The target, the MPN domain of UPF0758 protein RBAM_025090 from Bacillus velezensis: VIRSPEDGAKYVMEDMRFLSQEHFVCLYLNTKNQVIHKRTVFIGSLNSSIVHPREVFKEAFKRSAASFICVHNHPSGDPTPSREDIEVTRRLFECGNLIGIELLDHLVIGDKKFVSLKEKGYL

The starting design, a 65-residue minibinder: QELPSFEEYLEDEQRRFRIVFELGNYGGFSEEEERDFEEVVRDGLYPFAVLRYREMAEAAEEAAQ

Modelled complex:
């Protein structure tokens, strides 16, 4: 169950903190905020033209998700969000509002550290 | 609050998804992309819409009580 940004980060930290490339991953949630599916949507340098909303929401429909969280790692270990991270987040947030599958947060995973874009006010 | 019919809800959701599906489009909508869209609607969006609409109807019924 994902009750907080800390819960989301804990769910993925050990899997993601050592990855040598950026992985963009979506955690799809049911109405009780339980993770029902985890999907790696893209591997490589993150930007808004590469993370395609169609791929994110195709999977959300397939899994009948109520909401979702996106997460990605910074191989550097520094979870400070880039401008591109913020732009991707806002784009997916608007799409989620249009479709009715809410993006709850975007977590940037570093080395045992994370940043929640929602807590930083970017959502 | 009035619920749309399921058919109206489904049509609206497909229209909204087509907008999302076309975002980041670098050219026209190919025949391959149209087939992909139709497949996603059939296999993903339709079952999703059934479940979501059922939840909406249940919520509307509870609010009316």
């Amino acid at each position: 169950v994902i009750r907080s940004p800390e819960d989301g980060a804990k769910y993925v930290m050990e899997d993601m903190r050592f990855l040598s490339q950026e992985h963009f991953v979506c955690l799809y949630l049911n109405t009780k905020n339980q993770v029902i599916h985890k999907r790696t949507v893209f591997i490589g340098s993150l930007n808004s033209s590469i993370v395609h909303p169609r791929e994110v929401f195709k999977e959300a429909f397939k899994r009948s998700a109520a909401s979702f969280i996106c997460v990605h790692n910074h191989p550097s270990g520094d979870p400070t969000p880039s401008r591109e991270d913020i732009e991707v987040t806002r784009r997916l947030f608007e799409c989620g509002n249009l479709i009715g599958i809410e993006l709850l947060d975007h977590l940037v995973i570093g080395d045992k550290k994370f940043v929640s874009l929602k807590e930083k006010g970017y959502l | 609050q009035e619920l749309p019919s399921f058919e109206e809800y489904l049509e609206d959701e497909q229209r909204r998804f087509r907008i999302v599906f076309e975002l980041g489009n670098y050219g026209g909508f190919s025949e391959e992309e149209e087939r992909d869209f139709e497949e996603v609607v059939r296999d993903g969006l339709y079952p999703f819409a059934v479940l979501r609409y059922r939840e909406m109807a249940e919520a509307a019924e509870e609010a009316a009580q």

The site on the target combined a nonpolar patch (Pro53, Phe57, Phe61, Cys95, Leu98, Ile99 and Ile101) with the basic residues Arg54 and Lys58. Two binder helices covered the patch, and the second formed salt bridges to both basic residues. All structures and outcomes described here were computed, not measured. Each mutant was built on the running best and compared with it.

The mutant p.Phe48Trp ranked far higher than the starting design. In the binder's second helix, Phe48 had rested against target Phe61 and Ile101. Tryptophan kept both contacts, reached target Ser64 and hydrogen-bonded to the backbone of target Ala65. Its larger ring and its NH donor probably suited this meeting of nonpolar side chains and loop backbone. Trp48 was carried forward.

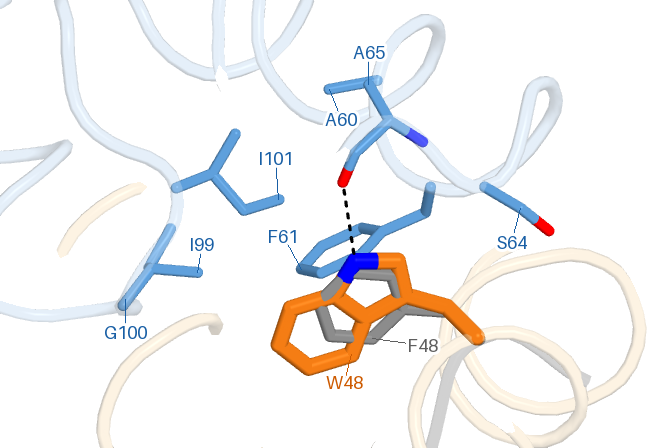
The replacement p.Phe48Trp near target Phe61, Ser64, Ala65 and Ile101, with the old side chain gray, the new one orange and target residues blue. Only one of the repeated predictions is pictured each time, with dashes for its possible hydrogen bonds; the description keeps to bonds found in a majority of the models.

With p.Gly44Asp, predicted binding stayed about the same. Aspartate in the second helix lay against target Phe61 and Lys62, which glycine had only grazed, but binder Asp36 lost its salt bridge to target Lys58. Gain and loss may have cancelled, and the running best stood.

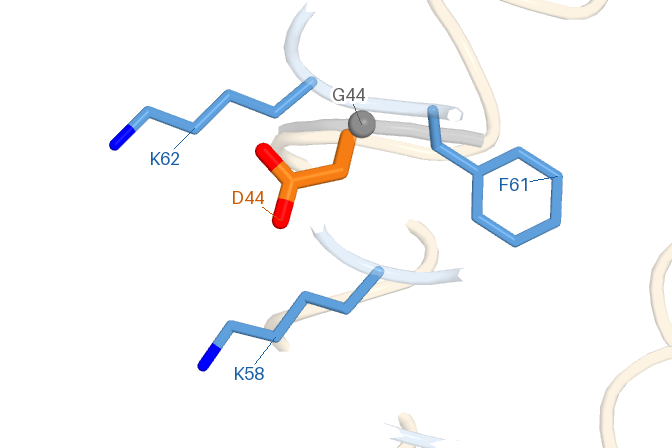
The replacement p.Gly44Asp beside target Lys58, Phe61 and Lys62.

The pair p.Glu13Leu + p.Gly44Asp came out ahead in the prediction and became the running best. In the first helix, Leu13 settled against target Ile99, which glutamate had hardly reached, and binder Phe17 joined it there. Asp44 made the same trade as before. Since it had been neutral alone, the gain probably came from position 13, perhaps through removing an acid from the edge of the nonpolar patch.

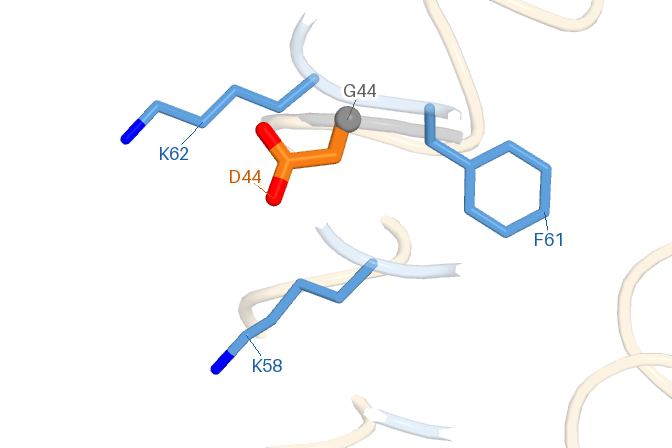
The p.Gly44Asp half of the pair, with target Lys58, Phe61 and Lys62.

Next, p.Phe29Glu was predicted to improve binding and was kept. Neither residue at this binder loop position made a lasting contact with the target, and binder Asp44 eased away from target Phe61. The contacts did not explain the gain.

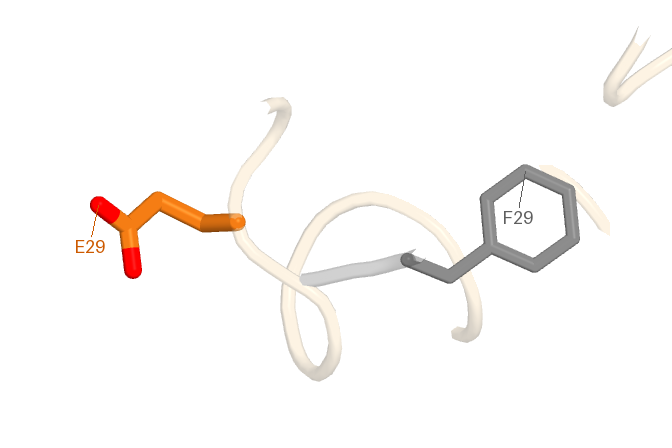
The replacement p.Phe29Glu, with the old binder laid onto the new pose and no target residue close enough to draw.

In the same loop, p.Leu23Ile ranked level with the running best and was not adopted. Leucine had brushed target Pro53, Arg91 and Cys95. Isoleucine, equally large and nonpolar, sat more firmly against the first two without evident benefit.

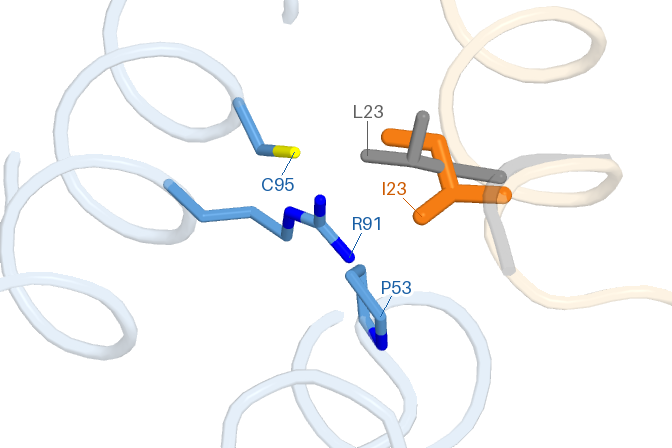
The replacement p.Leu23Ile near target Pro53, Arg91 and Cys95.

The replacement p.Asp44Leu was predicted to be harmless but no help, so Asp44 stayed. Leucine leaned on target Lys58, Phe61 and Lys62, where aspartate now made only glancing contact. Extra nonpolar surface seemed to count for little here.

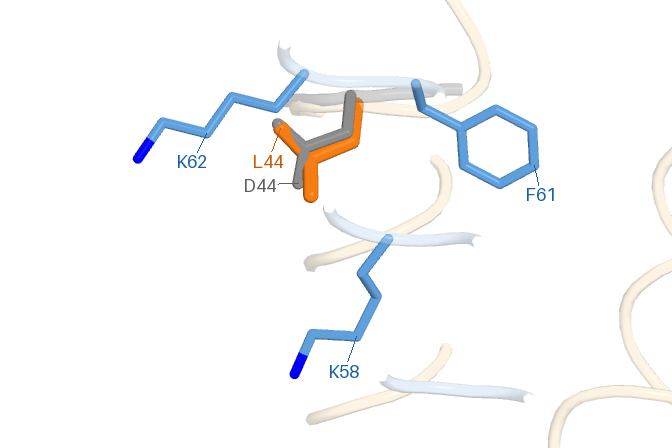
The replacement p.Asp44Leu facing target Lys58, Phe61 and Lys62.

The mutant p.Glu33Asp was a poorer predicted binder and was dropped. Both acids formed a salt bridge from the second helix to target Arg54. Aspartate is one methylene shorter and may have reached the arginine with less favorable geometry, although the contacts themselves showed no difference.

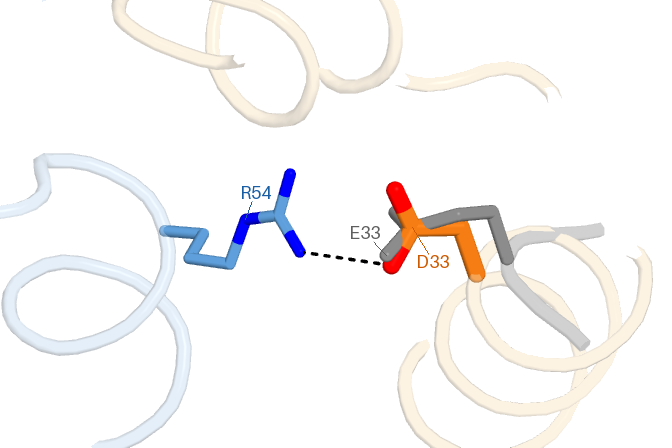
The replacement p.Glu33Asp opposite target Arg54.

Together, p.Phe21Gln + p.Trp48Leu ranked far lower. Binder Phe21, in the first helix, had held target Arg54 through packing and a backbone hydrogen bond, while Trp48 had spanned target Phe61 and the nearby loops. The mutant could not be placed reliably on the target, so its contacts were unknown, and neither lost ring could be singled out.

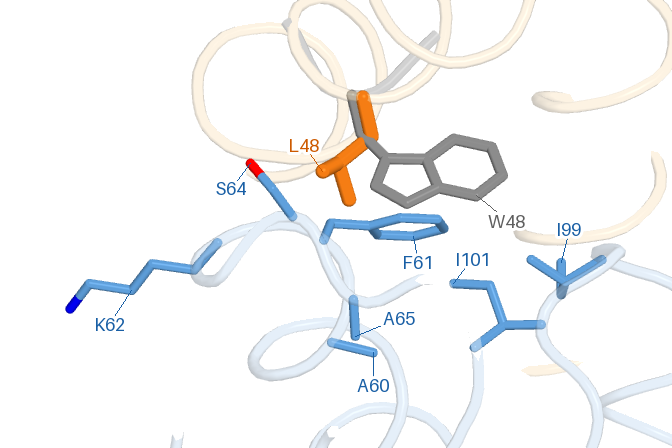
The replacement p.Trp48Leu, laid onto the earlier pose near target Phe61, Ser64, Ala65 and Ile101.

Introducing p.Leu13Lys left the ranking essentially unchanged, and Leu13 was retained. Binder residues 13 and 17 stopped packing against target Ile99, but lysine hydrogen-bonded to its backbone. Binder Arg52 also bonded to the backbone of target Ser64 and Ala65, and binder Asp44 returned to target Phe61. These contacts apparently compensated, so position 13 did not have to be nonpolar.

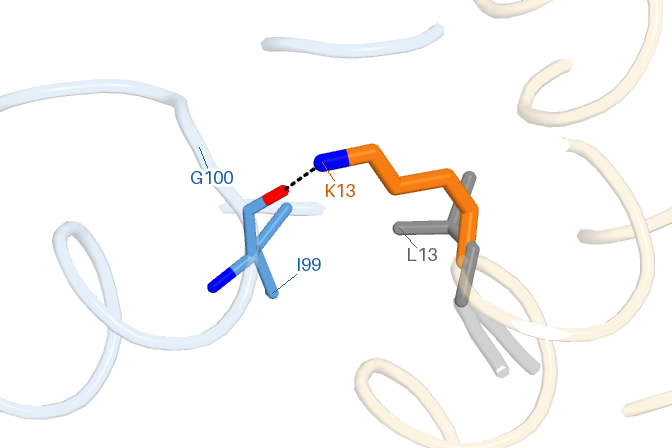
The replacement p.Leu13Lys beside target Ile99 and Gly100.

The mutant p.Leu45Val came out even in the prediction and was not kept. The smaller side chain still met target Phe61 from the second helix. Binder Leu13 and Asp44 gained contact with that ring, while binder Leu13 and Phe17 left target Ile99, suggesting that the packing could rearrange at little cost.

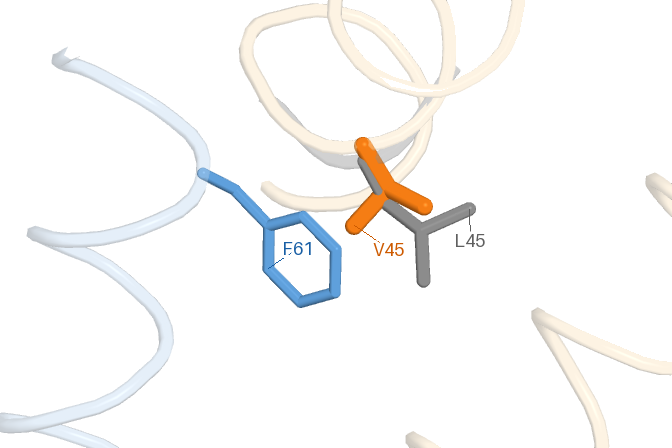
The replacement p.Leu45Val next to target Phe61.

The combination p.Asp44Tyr + p.Trp48Val was predicted to impair binding severely. Tyrosine lay against target Phe61 and Lys62, but valine kept only Phe61 of tryptophan's partners. Binder Leu13 lost target Ile99, and binder Phe21 lost its hydrogen bond to target Arg54, although new hydrogen bonds formed elsewhere. Given the earlier tolerance at position 44, losing tryptophan was the likelier cause, but it was not tested separately.

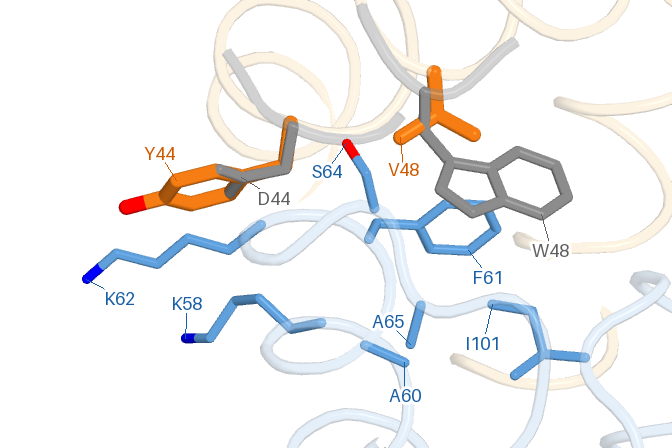
The replacements p.Asp44Tyr + p.Trp48Val with target Phe61, Lys62, Ser64, Ala65 and Ile101.

Back in the binder loop, p.Gly24Ser made no appreciable difference to predicted binding. Glycine had skimmed target His52, whereas serine contacted target His52 and Arg54 and hydrogen-bonded to the latter's backbone. The cost of stripping water from the hydroxyl may have offset that bond. Gly24 remained.

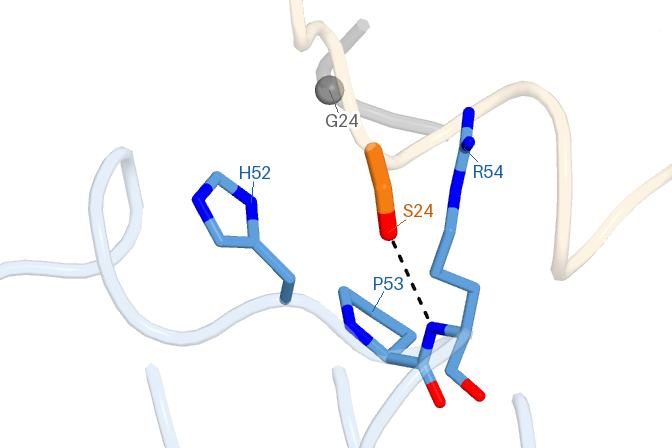
The replacement p.Gly24Ser near target His52, Pro53 and Arg54.

The mutant p.Glu22Tyr came out far behind in the prediction. Glu22, in the first helix, had only a marginal contact with target Arg54, yet the mutant had no dependable bound position. Losing a negative charge near the arginine may have mattered, but the contacts did not account for so large an effect.

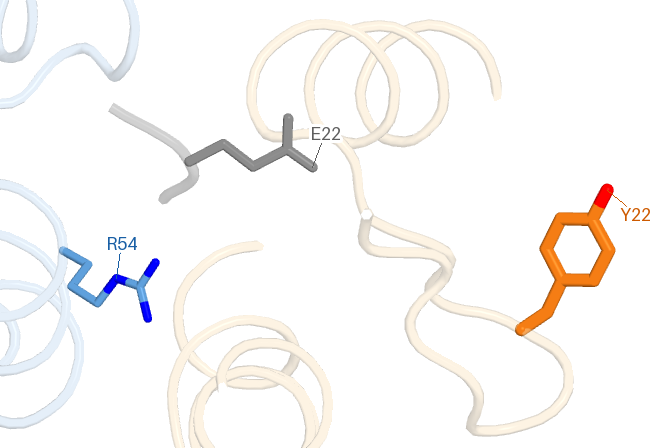
The replacement p.Glu22Tyr, laid onto the earlier pose beside target Arg54.

With p.Arg16Gln + p.Val40Phe, the design became a much poorer predicted binder. Binder Arg16 had lain along target Leu98 and hydrogen-bonded to its backbone, and binder Val40 had touched target Lys58. No trustworthy model of the new complex emerged. Glutamine may have been too short or phenylalanine too bulky, and the two effects could not be separated.

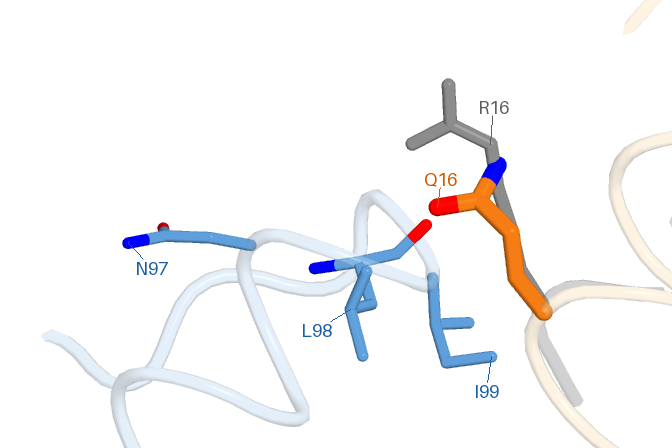
The replacement p.Arg16Gln, laid onto the earlier pose near target Asn97, Leu98 and Ile99.

The single replacement p.Phe21Met was predicted to be very harmful. Methionine still touched target Arg54, but the backbone hydrogen bond disappeared, and the arginine's salt bridge switched from binder Glu33 to binder Asp36. A flat aromatic ring may have held the arginine in position better than a flexible chain could.

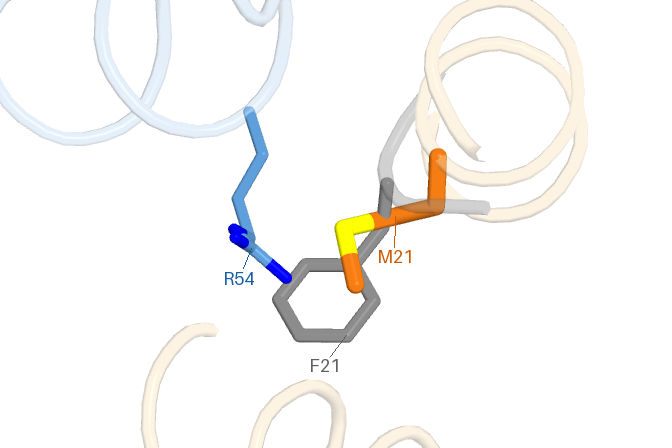
The replacement p.Phe21Met against target Arg54.

The loop mutant p.Leu23Arg ranked lower and was set aside. In place of leucine's light contacts, arginine formed a salt bridge with target Glu94 and rested on target Cys95, while binder Tyr26 hydrogen-bonded to target His52. Placing a positive charge near target Arg91 and the nonpolar patch may have cost more than these bonds returned.

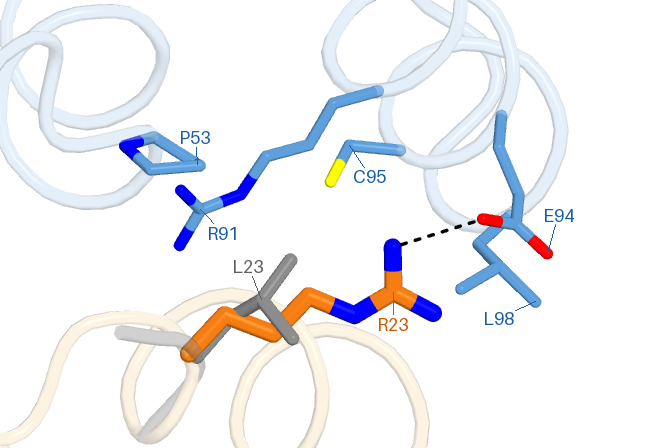
The replacement p.Leu23Arg among target Pro53, Arg91, Glu94, Cys95 and Leu98.

For p.Phe21Trp, the prediction roughly matched the running best, which kept Phe21. Tryptophan preserved both the packing and the backbone hydrogen bond with target Arg54, and binder Asp44 regained target Phe61. Set beside methionine, this supported the idea that the arginine favored an aromatic neighbor.

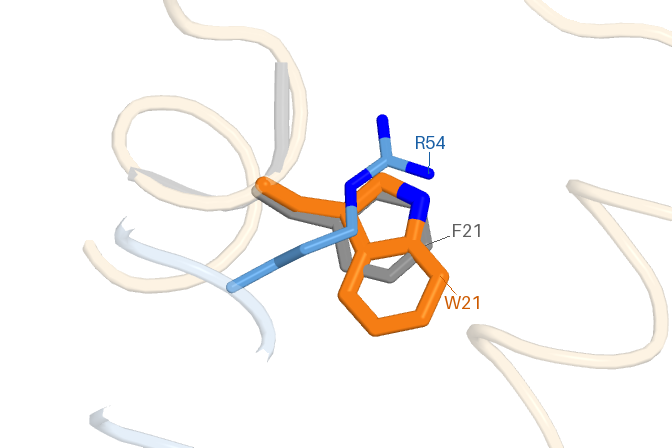
The replacement p.Phe21Trp against target Arg54.

The double mutant p.Phe21Thr + p.Trp48His ranked much lower. Threonine touched target Arg54 without the backbone hydrogen bond, and binder Glu33 lost its salt bridge, as it had with methionine. Histidine retained target Phe61 and Ile101 but missed target Ser64 and Ala65. Either replacement could have contributed, and new contacts from binder Phe17, Leu23 and Asp44 did not compensate.

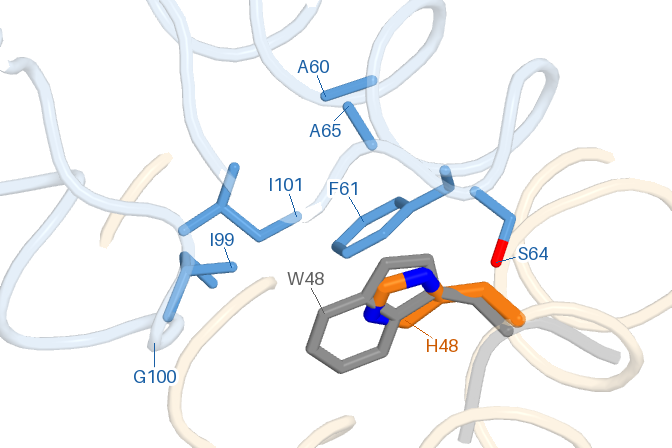
The replacement p.Trp48His near target Phe61, Ser64, Ala65 and Ile101.

The best design overall carried p.Glu13Leu + p.Phe29Glu + p.Gly44Asp + p.Phe48Trp. It ranked far higher than the start, and its interface was modelled with confidence.

Its sequence: QELPSFEEYLEDLQRRFRIVFELGNYGGESEEEERDFEEVVRDDLYPWAVLRYREMAEAAEEAAQ

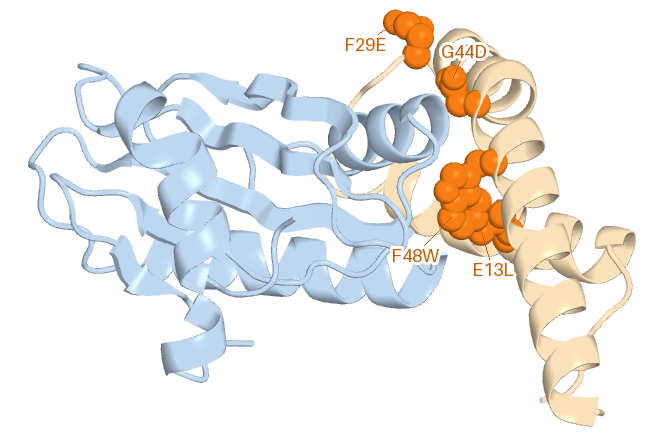
The final complex, with the target pale blue, the binder pale orange and side chains that differ from the start as orange spheres.

The predictions favored tryptophan at binder position 48, covering target Phe61 and Ile101 and bonding to the backbone of target Ala65. Around target Arg54, they favored phenylalanine or tryptophan at binder position 21 and glutamate over aspartate at 33. Binder Phe17, Val20 and Leu45 covered the nonpolar patch, with valine also accepted at 45. Binder Arg16 held target Leu98 and binder Val40 met target Lys58, though positions 16, 17, 20 and 40 were never varied alone. Leucine or lysine appeared preferable to glutamate at binder position 13, and glutamate was favored at 22 and 29 for unclear reasons. The binder changes to avoid were methionine at 21, tyrosine at 22, arginine at 23, aspartate at 33 and probably anything smaller than tryptophan at 48. Added contacts at 23, 24 or 44 brought no predicted gain by themselves.